# A nanobody against a bacterial YcfA family protein

Target, a YcfA family protein: MSPRLPNITAKEAASAFAKAGFKLVGQRGSHARMKNAEGVQIVIPMHTGDIKRPLLKAAIKQAGLTETEFRKLL

Starting nanobody (VHH): QVQLQESGGGLVQAGDSLRLSCAASGRTSSLGAMGWFRQAPGKEREFVAASTFLTRYADSVKGRFTISRNNAKNTVYLQMNSLKPEDTAVYYCVAADKDSDVEISRPSDYQYWGQGTQVTVSS

Co-folded model of the target and the binder:
């Protein structure tokens, strides 16, 4: 059963969110804020290595996407 | 203290390319966001592009301009392709401390500004 998200870097996650219409709007330290045309905002911690899965899942939900929709953008 | 110095501006024809450079000196290890704003005569300063861990472009330049950054040299570049007369402006290099909370398109959130370099695009 493989509905699971792959392990990905923060930059790969940001790229997928960009395909979903999110743009960089702010930065503090390692935390990037992205927003879409509807005003939905997400935060991506831009640390080295893979983004922790609970953080990635939370960002996907905050973006208004299902994990299936998000995987198609990778 | 951080100082920013732009270079690469000039007079070109519509359709030409230019590459702007901005060298940062001083306490550059404190820098986070770097980017470019521009100001045409009689207009407000306009966001052009920014580089943090990610990049952001103004809609008017997306697809034509590319920001890049060499952190080892503390230098940011703006490659400007397919220049139009509407791109005529003074281009300012900007930077913010990494601990600052920066809204990317807000000029007042950037602590450091260069003196500007003129780009003039004739038809």
């Amino acid at each position: 059963m493989s509905p699971r998200l792959p392990n990905i870097t923060a930059k790969e996650a940001a790229s997928a969110f960009a395909k979903a219409g999110f743009k960089l709007v702010g930065q503090r330290g390692s935390h990037a804020r992205m927003k879409n045309a509807e005003g939905v905002q997400i935060v991506i911690p831009m640390h080295t290595g893979d983004i922790k899965r609970p953080l990635l899942k939370a960002a996907i939900k905050q973006a208004g996407l299902t994990e299936t929709e998000f995987r198609k953008l990778l | 203290q951080v100082q920013l110095q732009e270079s690469g501006g000039g007079l070109v024809q519509a359709g030409d390319s230019l590459r702007l450079s901005c060298a940062a000196s001083g306490r550059t290890s404190s820098l986070g966001a770097m980017g470019w704003f521009r100001q045409a005569p009689g207009k407000e300063r306009e966001f052009v592009a920014a580089s943090t861990f990610l990049t952001r472009y103004a809609d008017s330049v997306k697809g034509r301009f590319t920001i890049s950054r060499n952190n080892a040299k503390n230098t940011v570049y703006l490659q400007m392709n397919s220049l139009k007369p509407e791109d005529t402006a003074v281009y300012y290099c900007v930077a913010a401390d990494k601990d600052s909370d920066v809204e990317i398109s807000r000029p007042s959130d950037y602590q450091y500004w260069g003196q500007g370099t003129q780009v003039t695009v004739s038809s």

The site centers on the target's strand residues K23 to R28. Around them lie R33 on another strand, G29 and M46 in loops, and A14 in a helix. The starting binder meets this surface with CDR2 and CDR3. Numbering is sequential along each chain and follows no antibody scheme.

Nothing here is measured: structures and binding outcomes alike are computational predictions. Each variant is built on the incumbent, the best design so far, and compared with it. All edits are to the binder.

## Along the target's strands

D101->L, in CDR3, reduces predicted binding. The binder's aspartate lies against target R28 and forms a salt bridge with target R33. Leucine has no charge to offer these arginines, which may explain the loss, but the variant yields no reliable pose to check.

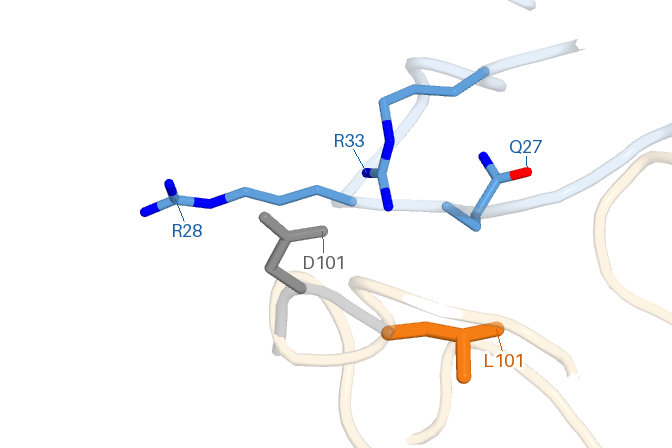
D101->L laid onto the incumbent's pose near target Q27, R28 and R33, with the old side chain gray, the new one orange and target residues blue. In every panel, a dashed line is a polar contact in that particular model; the text follows the consensus of the predictions, so the two can differ.

R56->Y, in CDR2, ranks lower in the prediction. The arginine rests on target K23 and L24 and hydrogen-bonds to the L24 backbone. A stiff ring may be unable to follow the path of that long, flexible side chain, though the tyrosine variant's placement is too uncertain to show this.

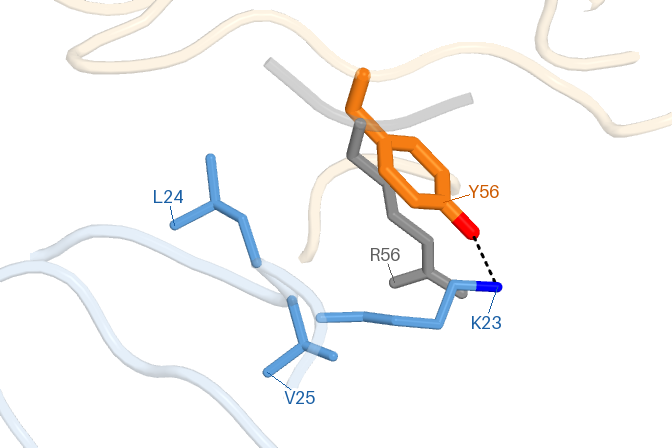
R56->Y beside target K23, L24 and V25.

I104->Q, in CDR3, brings a large predicted loss. The isoleucine packs against target L24, V25 and G26 while its backbone hydrogen-bonds to that of V25. No dependable pose emerges with glutamine. A polar amide probably suits this nonpolar patch poorly, since covering it costs hydrogen bonds to water.

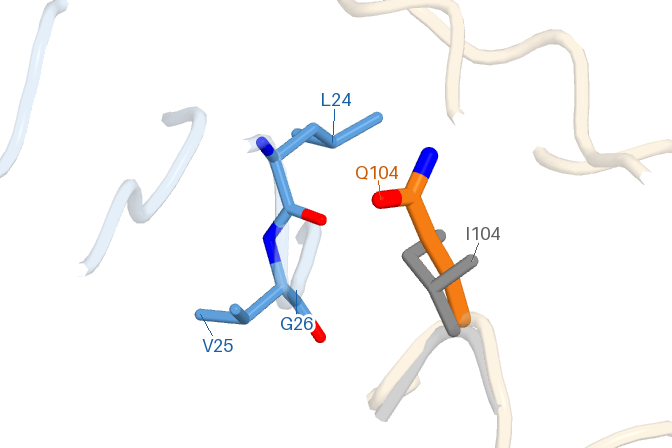
I104->Q laid onto the incumbent's pose, with target L24, V25 and G26.

## Around target K23, G29 and M46

With D59->E, in CDR2, predicted binding is essentially unchanged. Both acids form a salt bridge with target K23, whose flexible side chain can presumably accommodate the extra methylene.

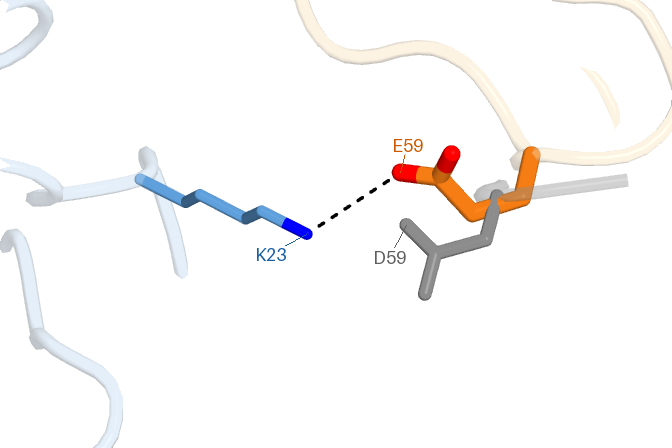
D59->E next to target K23.

F53->A, also in CDR2, comes out about level in the prediction. Phenylalanine touches target S30 and M46, whereas alanine keeps only M46. The ring therefore seems to add little, despite its size.

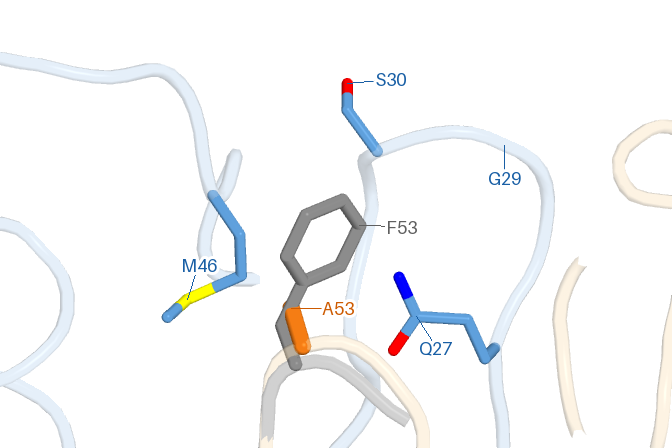
F53->A among target Q27, G29, S30 and M46.

K98->N, in CDR3, leaves predicted affinity much as it was. Both residues hydrogen-bond to target G29 backbone to backbone, a contact that needs no particular side chain.

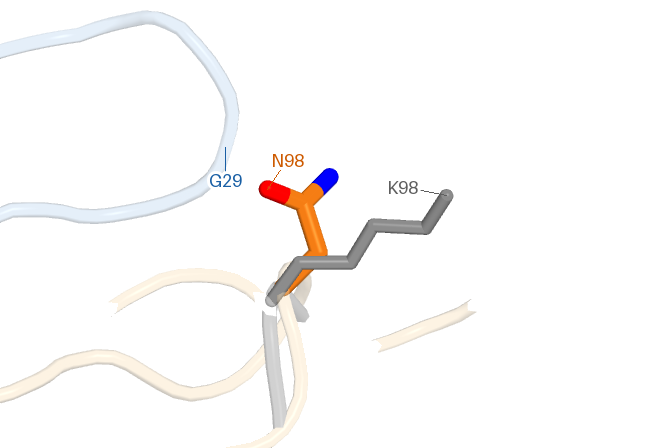
K98->N close to target G29.

L54->I, in CDR2, comes out behind in the prediction. Leucine sits against target A14, L24 and M46. Isoleucine keeps A14 and L24 but trades M46 for M34. The two are equally large and similarly hydrophobic, so shape is the likely cause: isoleucine branches closer to the backbone and may fit this cluster less well. No edit has been kept so far.

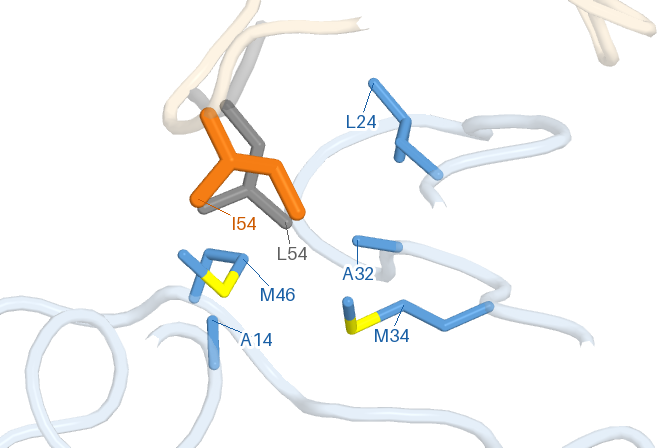
L54->I with target A14, L24, A32, M34 and M46.

## The loops facing target L24 and Q27

T52->Y + R56->Q + I104->L sharply decreases predicted affinity. In the incumbent, T52 of CDR2 touches and hydrogen-bonds to target Q27, while binder R56 and I104 both engage target L24. The variant enlarges the first, neutralizes the second and reshapes the third. It has no trustworthy pose, and the loss cannot be assigned to any one edit.

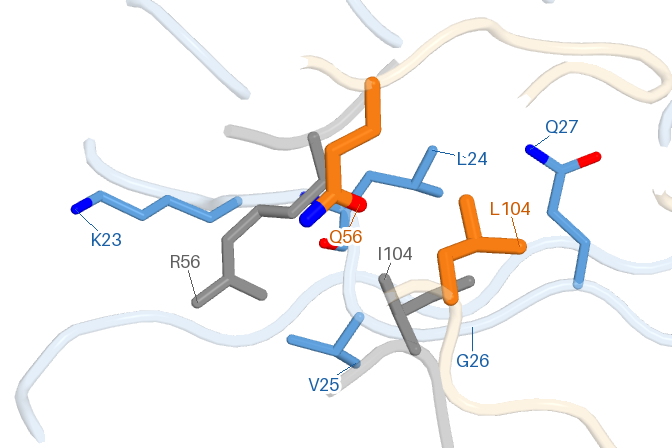
The I104->L and R56->Q edits along target K23 to Q27.

For F53->I + R56->Y + D99->G, predicted binding is reduced. The edits replace the ring on target S30 and M46, the arginine on target K23 and L24, and a CDR3 aspartate that only grazes target R28. The new contacts cannot be modelled with confidence. R56->Y already ranks lower alone and could account for the result, leaving the other edits' effects unknown.

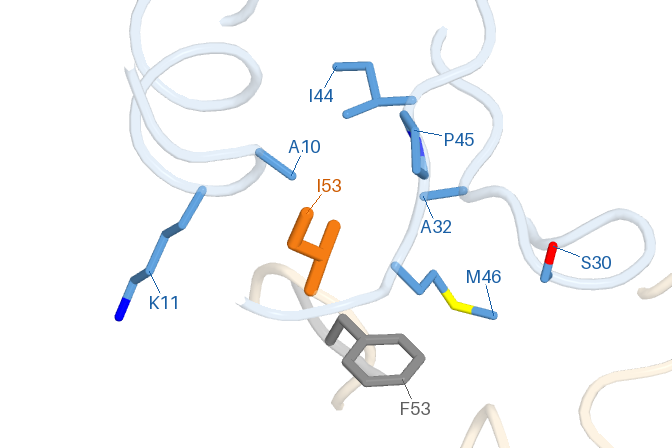
The F53->I edit, with nearby target residues including K11, S30 and M46.

A33->F + T52->Y + S100->G improves predicted binding. In CDR1, the binder's A33 makes no lasting contact, but F33 reaches target L24 and Q27. Binder Y52 gives up threonine's contacts with target Q27 and lies against M46. In CDR3, S100 only brushes target Q27 and R28, whereas the backbone of G100 hydrogen-bonds to Q27 and to the G29 backbone.

Neighboring contacts shift too. Binder F53 moves from target S30 to H47 and T48, and binder R56 comes close to the like charge of target K23. Binder K98 loses its bond to target G29, and binder D101 its salt bridge to target R33, so that bridge appears dispensable here. Added aromatic packing and a more pliable CDR3 plausibly outweigh these costs, but no edit can be credited alone. This variant, with all three edits, becomes the incumbent.

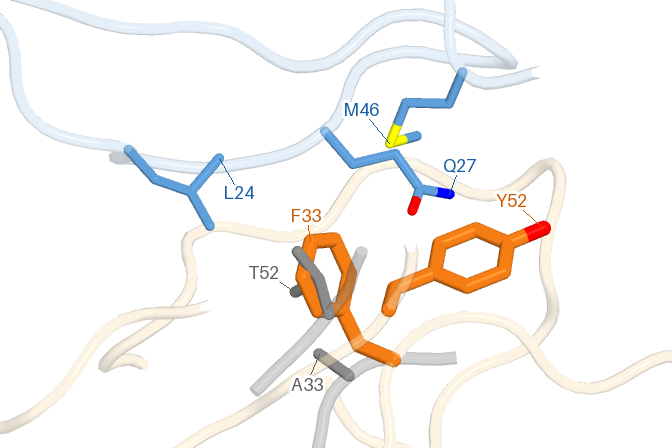
The T52->Y and A33->F edits facing target L24, Q27 and M46.

## Side chains of CDR3 and CDR2

Q111->A, in CDR3, makes no real difference to predicted binding. Neither residue has a steady contact with the target. Binder L54 picks up a contact with target A32, with no evident benefit, and the incumbent stays.

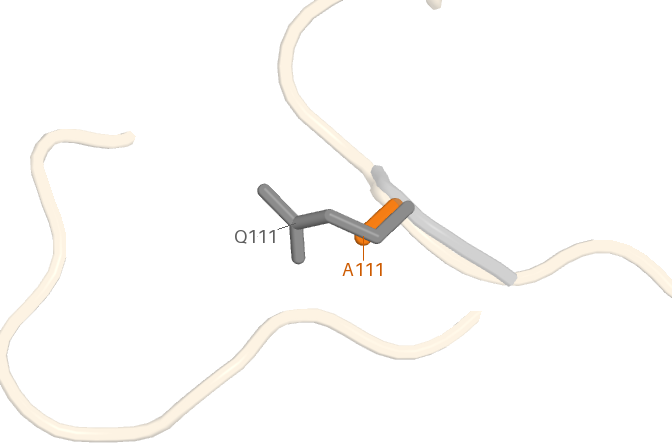
Q111->A, with no target residue near enough to be drawn.

T55->M, in CDR2, ranks alongside the incumbent in the prediction and is not kept. Threonine and methionine both merely skim target L24, so the longer hydrophobic side chain apparently finds nothing more to cover.

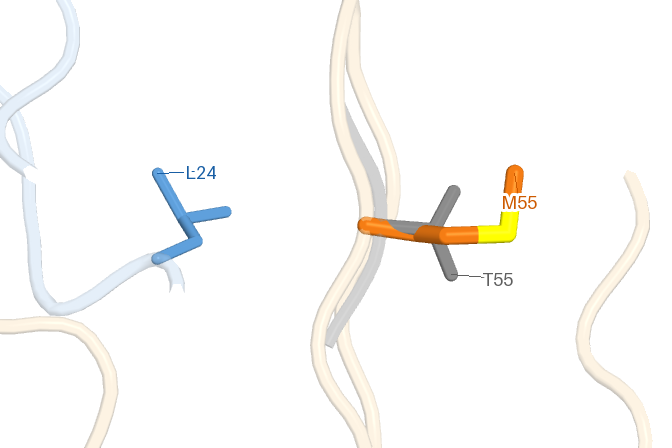
T55->M near target L24.

I104->L, in CDR3, gives a predicted gain. Like isoleucine, leucine packs against target L24 and V25 and keeps the backbone bond to V25. The differences lie elsewhere. Binder D101 regains its salt bridge to target R33, and the backbone of binder V102 hydrogen-bonds to the same arginine. Meanwhile binder Y52 leaves target M46, and binder F53 leaves target H47 and T48.

Moving the side chain's branch point may let CDR3 settle better against the target. Both L104 and Y52 appear in an earlier variant with a large predicted loss, so a combination's result is a poor guide to its parts in another setting. L104 joins the incumbent.

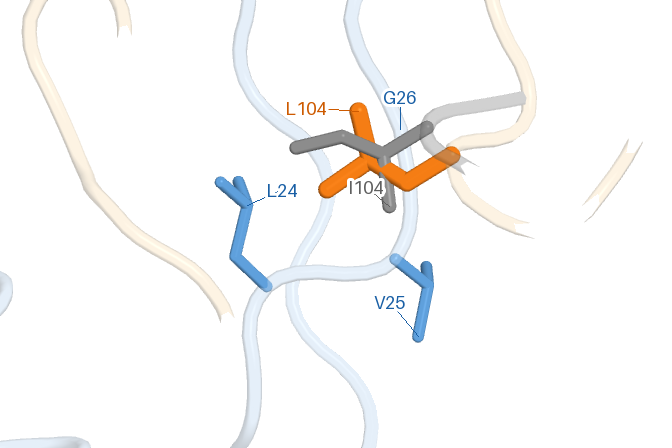
I104->L against target L24, V25 and G26.

R56->E, in CDR2, leaves predicted binding about the same. Glutamate turns the like-charge approach to target K23 into a salt bridge, while keeping the packing on K23 and L24 and the hydrogen bond to the L24 backbone. Binder Y52, F53 and Y57 gain contacts with target M46, H47 and K23, respectively. However, binder L54 loses target M46, and binder D101 and V102 lose their bonds to target R33. These changes may simply cancel, and the incumbent keeps R56.

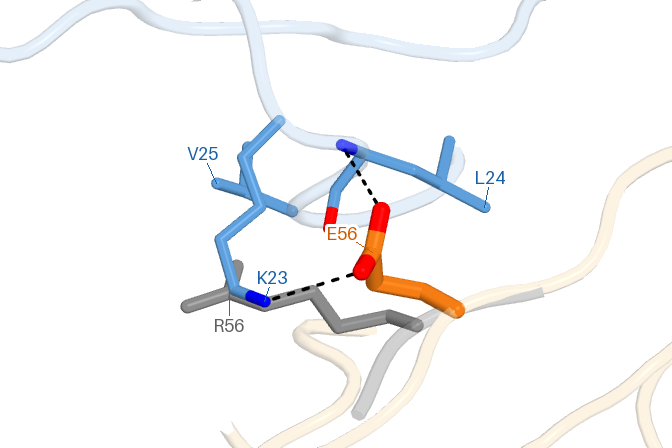
R56->E alongside target K23, L24 and V25.

L104->Y, in CDR3, falls far behind in the prediction. Leucine rests on target L24 and V25, with its backbone bonded to V25, while the tyrosine variant cannot be placed reliably. The ring is probably too bulky for the space. Together with the glutamine result, this suggests that both size and polarity are restricted here.

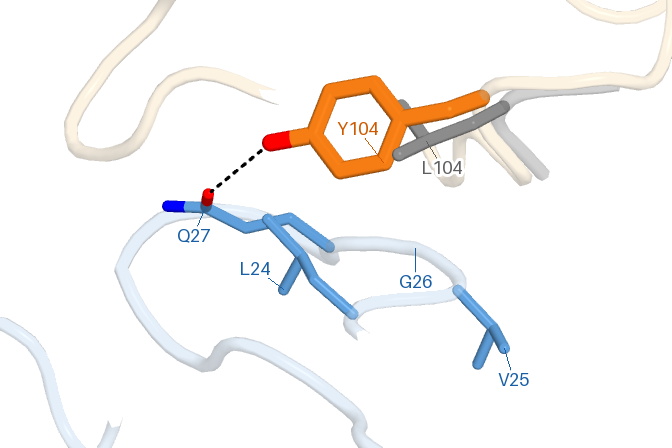
L104->Y beside target L24, V25, G26 and Q27.

With F53->E, in CDR2, predicted affinity increases. Phenylalanine now packs only against target M46. Glutamate keeps that contact and adds a hydrogen bond to target Q27. This fits the earlier alanine result: the ring seems expendable, and a side chain that can pair with the glutamine's amide may offer more. The edit is kept.

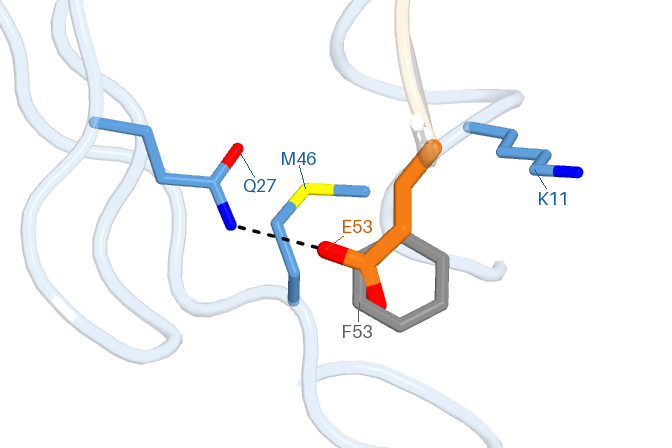
F53->E with target K11, Q27 and M46.

## The whole interface

The best design overall carries A33->F + T52->Y + F53->E + S100->G + I104->L. It ranks far above the starting nanobody in predicted binding, and its interface is modelled with confidence.

Final nanobody: QVQLQESGGGLVQAGDSLRLSCAASGRTSSLGFMGWFRQAPGKEREFVAASYELTRYADSVKGRFTISRNNAKNTVYLQMNSLKPEDTAVYYCVAADKDGDVELSRPSDYQYWGQGTQVTVSS

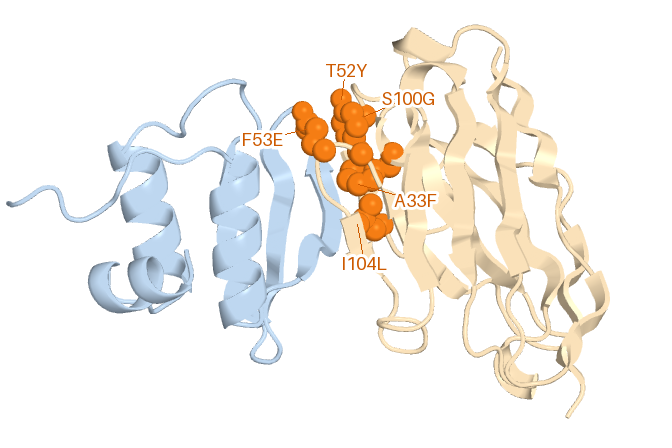
The final complex, with the target pale blue, the binder pale orange and side chains that differ from the start shown as orange spheres.

The predictions favor nonpolar packing around target L24 and V25, with close attention to shape. Leucine is preferred over isoleucine at binder position 104, and also at 54, where it finally touches target K11, A14, L24 and M46. Binder F33 covers target L24 and Q27, and binder Y52 ends up against Q27. These rings are supported only as a set with G100.

Around that center, the predictions favor polar partners. Binder E53 hydrogen-bonds to target Q27, and the backbones of binder V102 and L104 pair with target Q27 and V25. Binder D101 and E103 offer acids to target R33, although E103 is untested. Either acid at binder 59 serves target K23. Position 56 accepts arginine or glutamate, which suggests that reach and flexibility matter more than the sign of the charge.

The edits tried at binder 55, 98 and 111 offer no predicted benefit. The choices to avoid, as far as these predictions go, are glutamine or tyrosine at 104, isoleucine at 54, tyrosine at 56, and leucine in place of the acid at 101.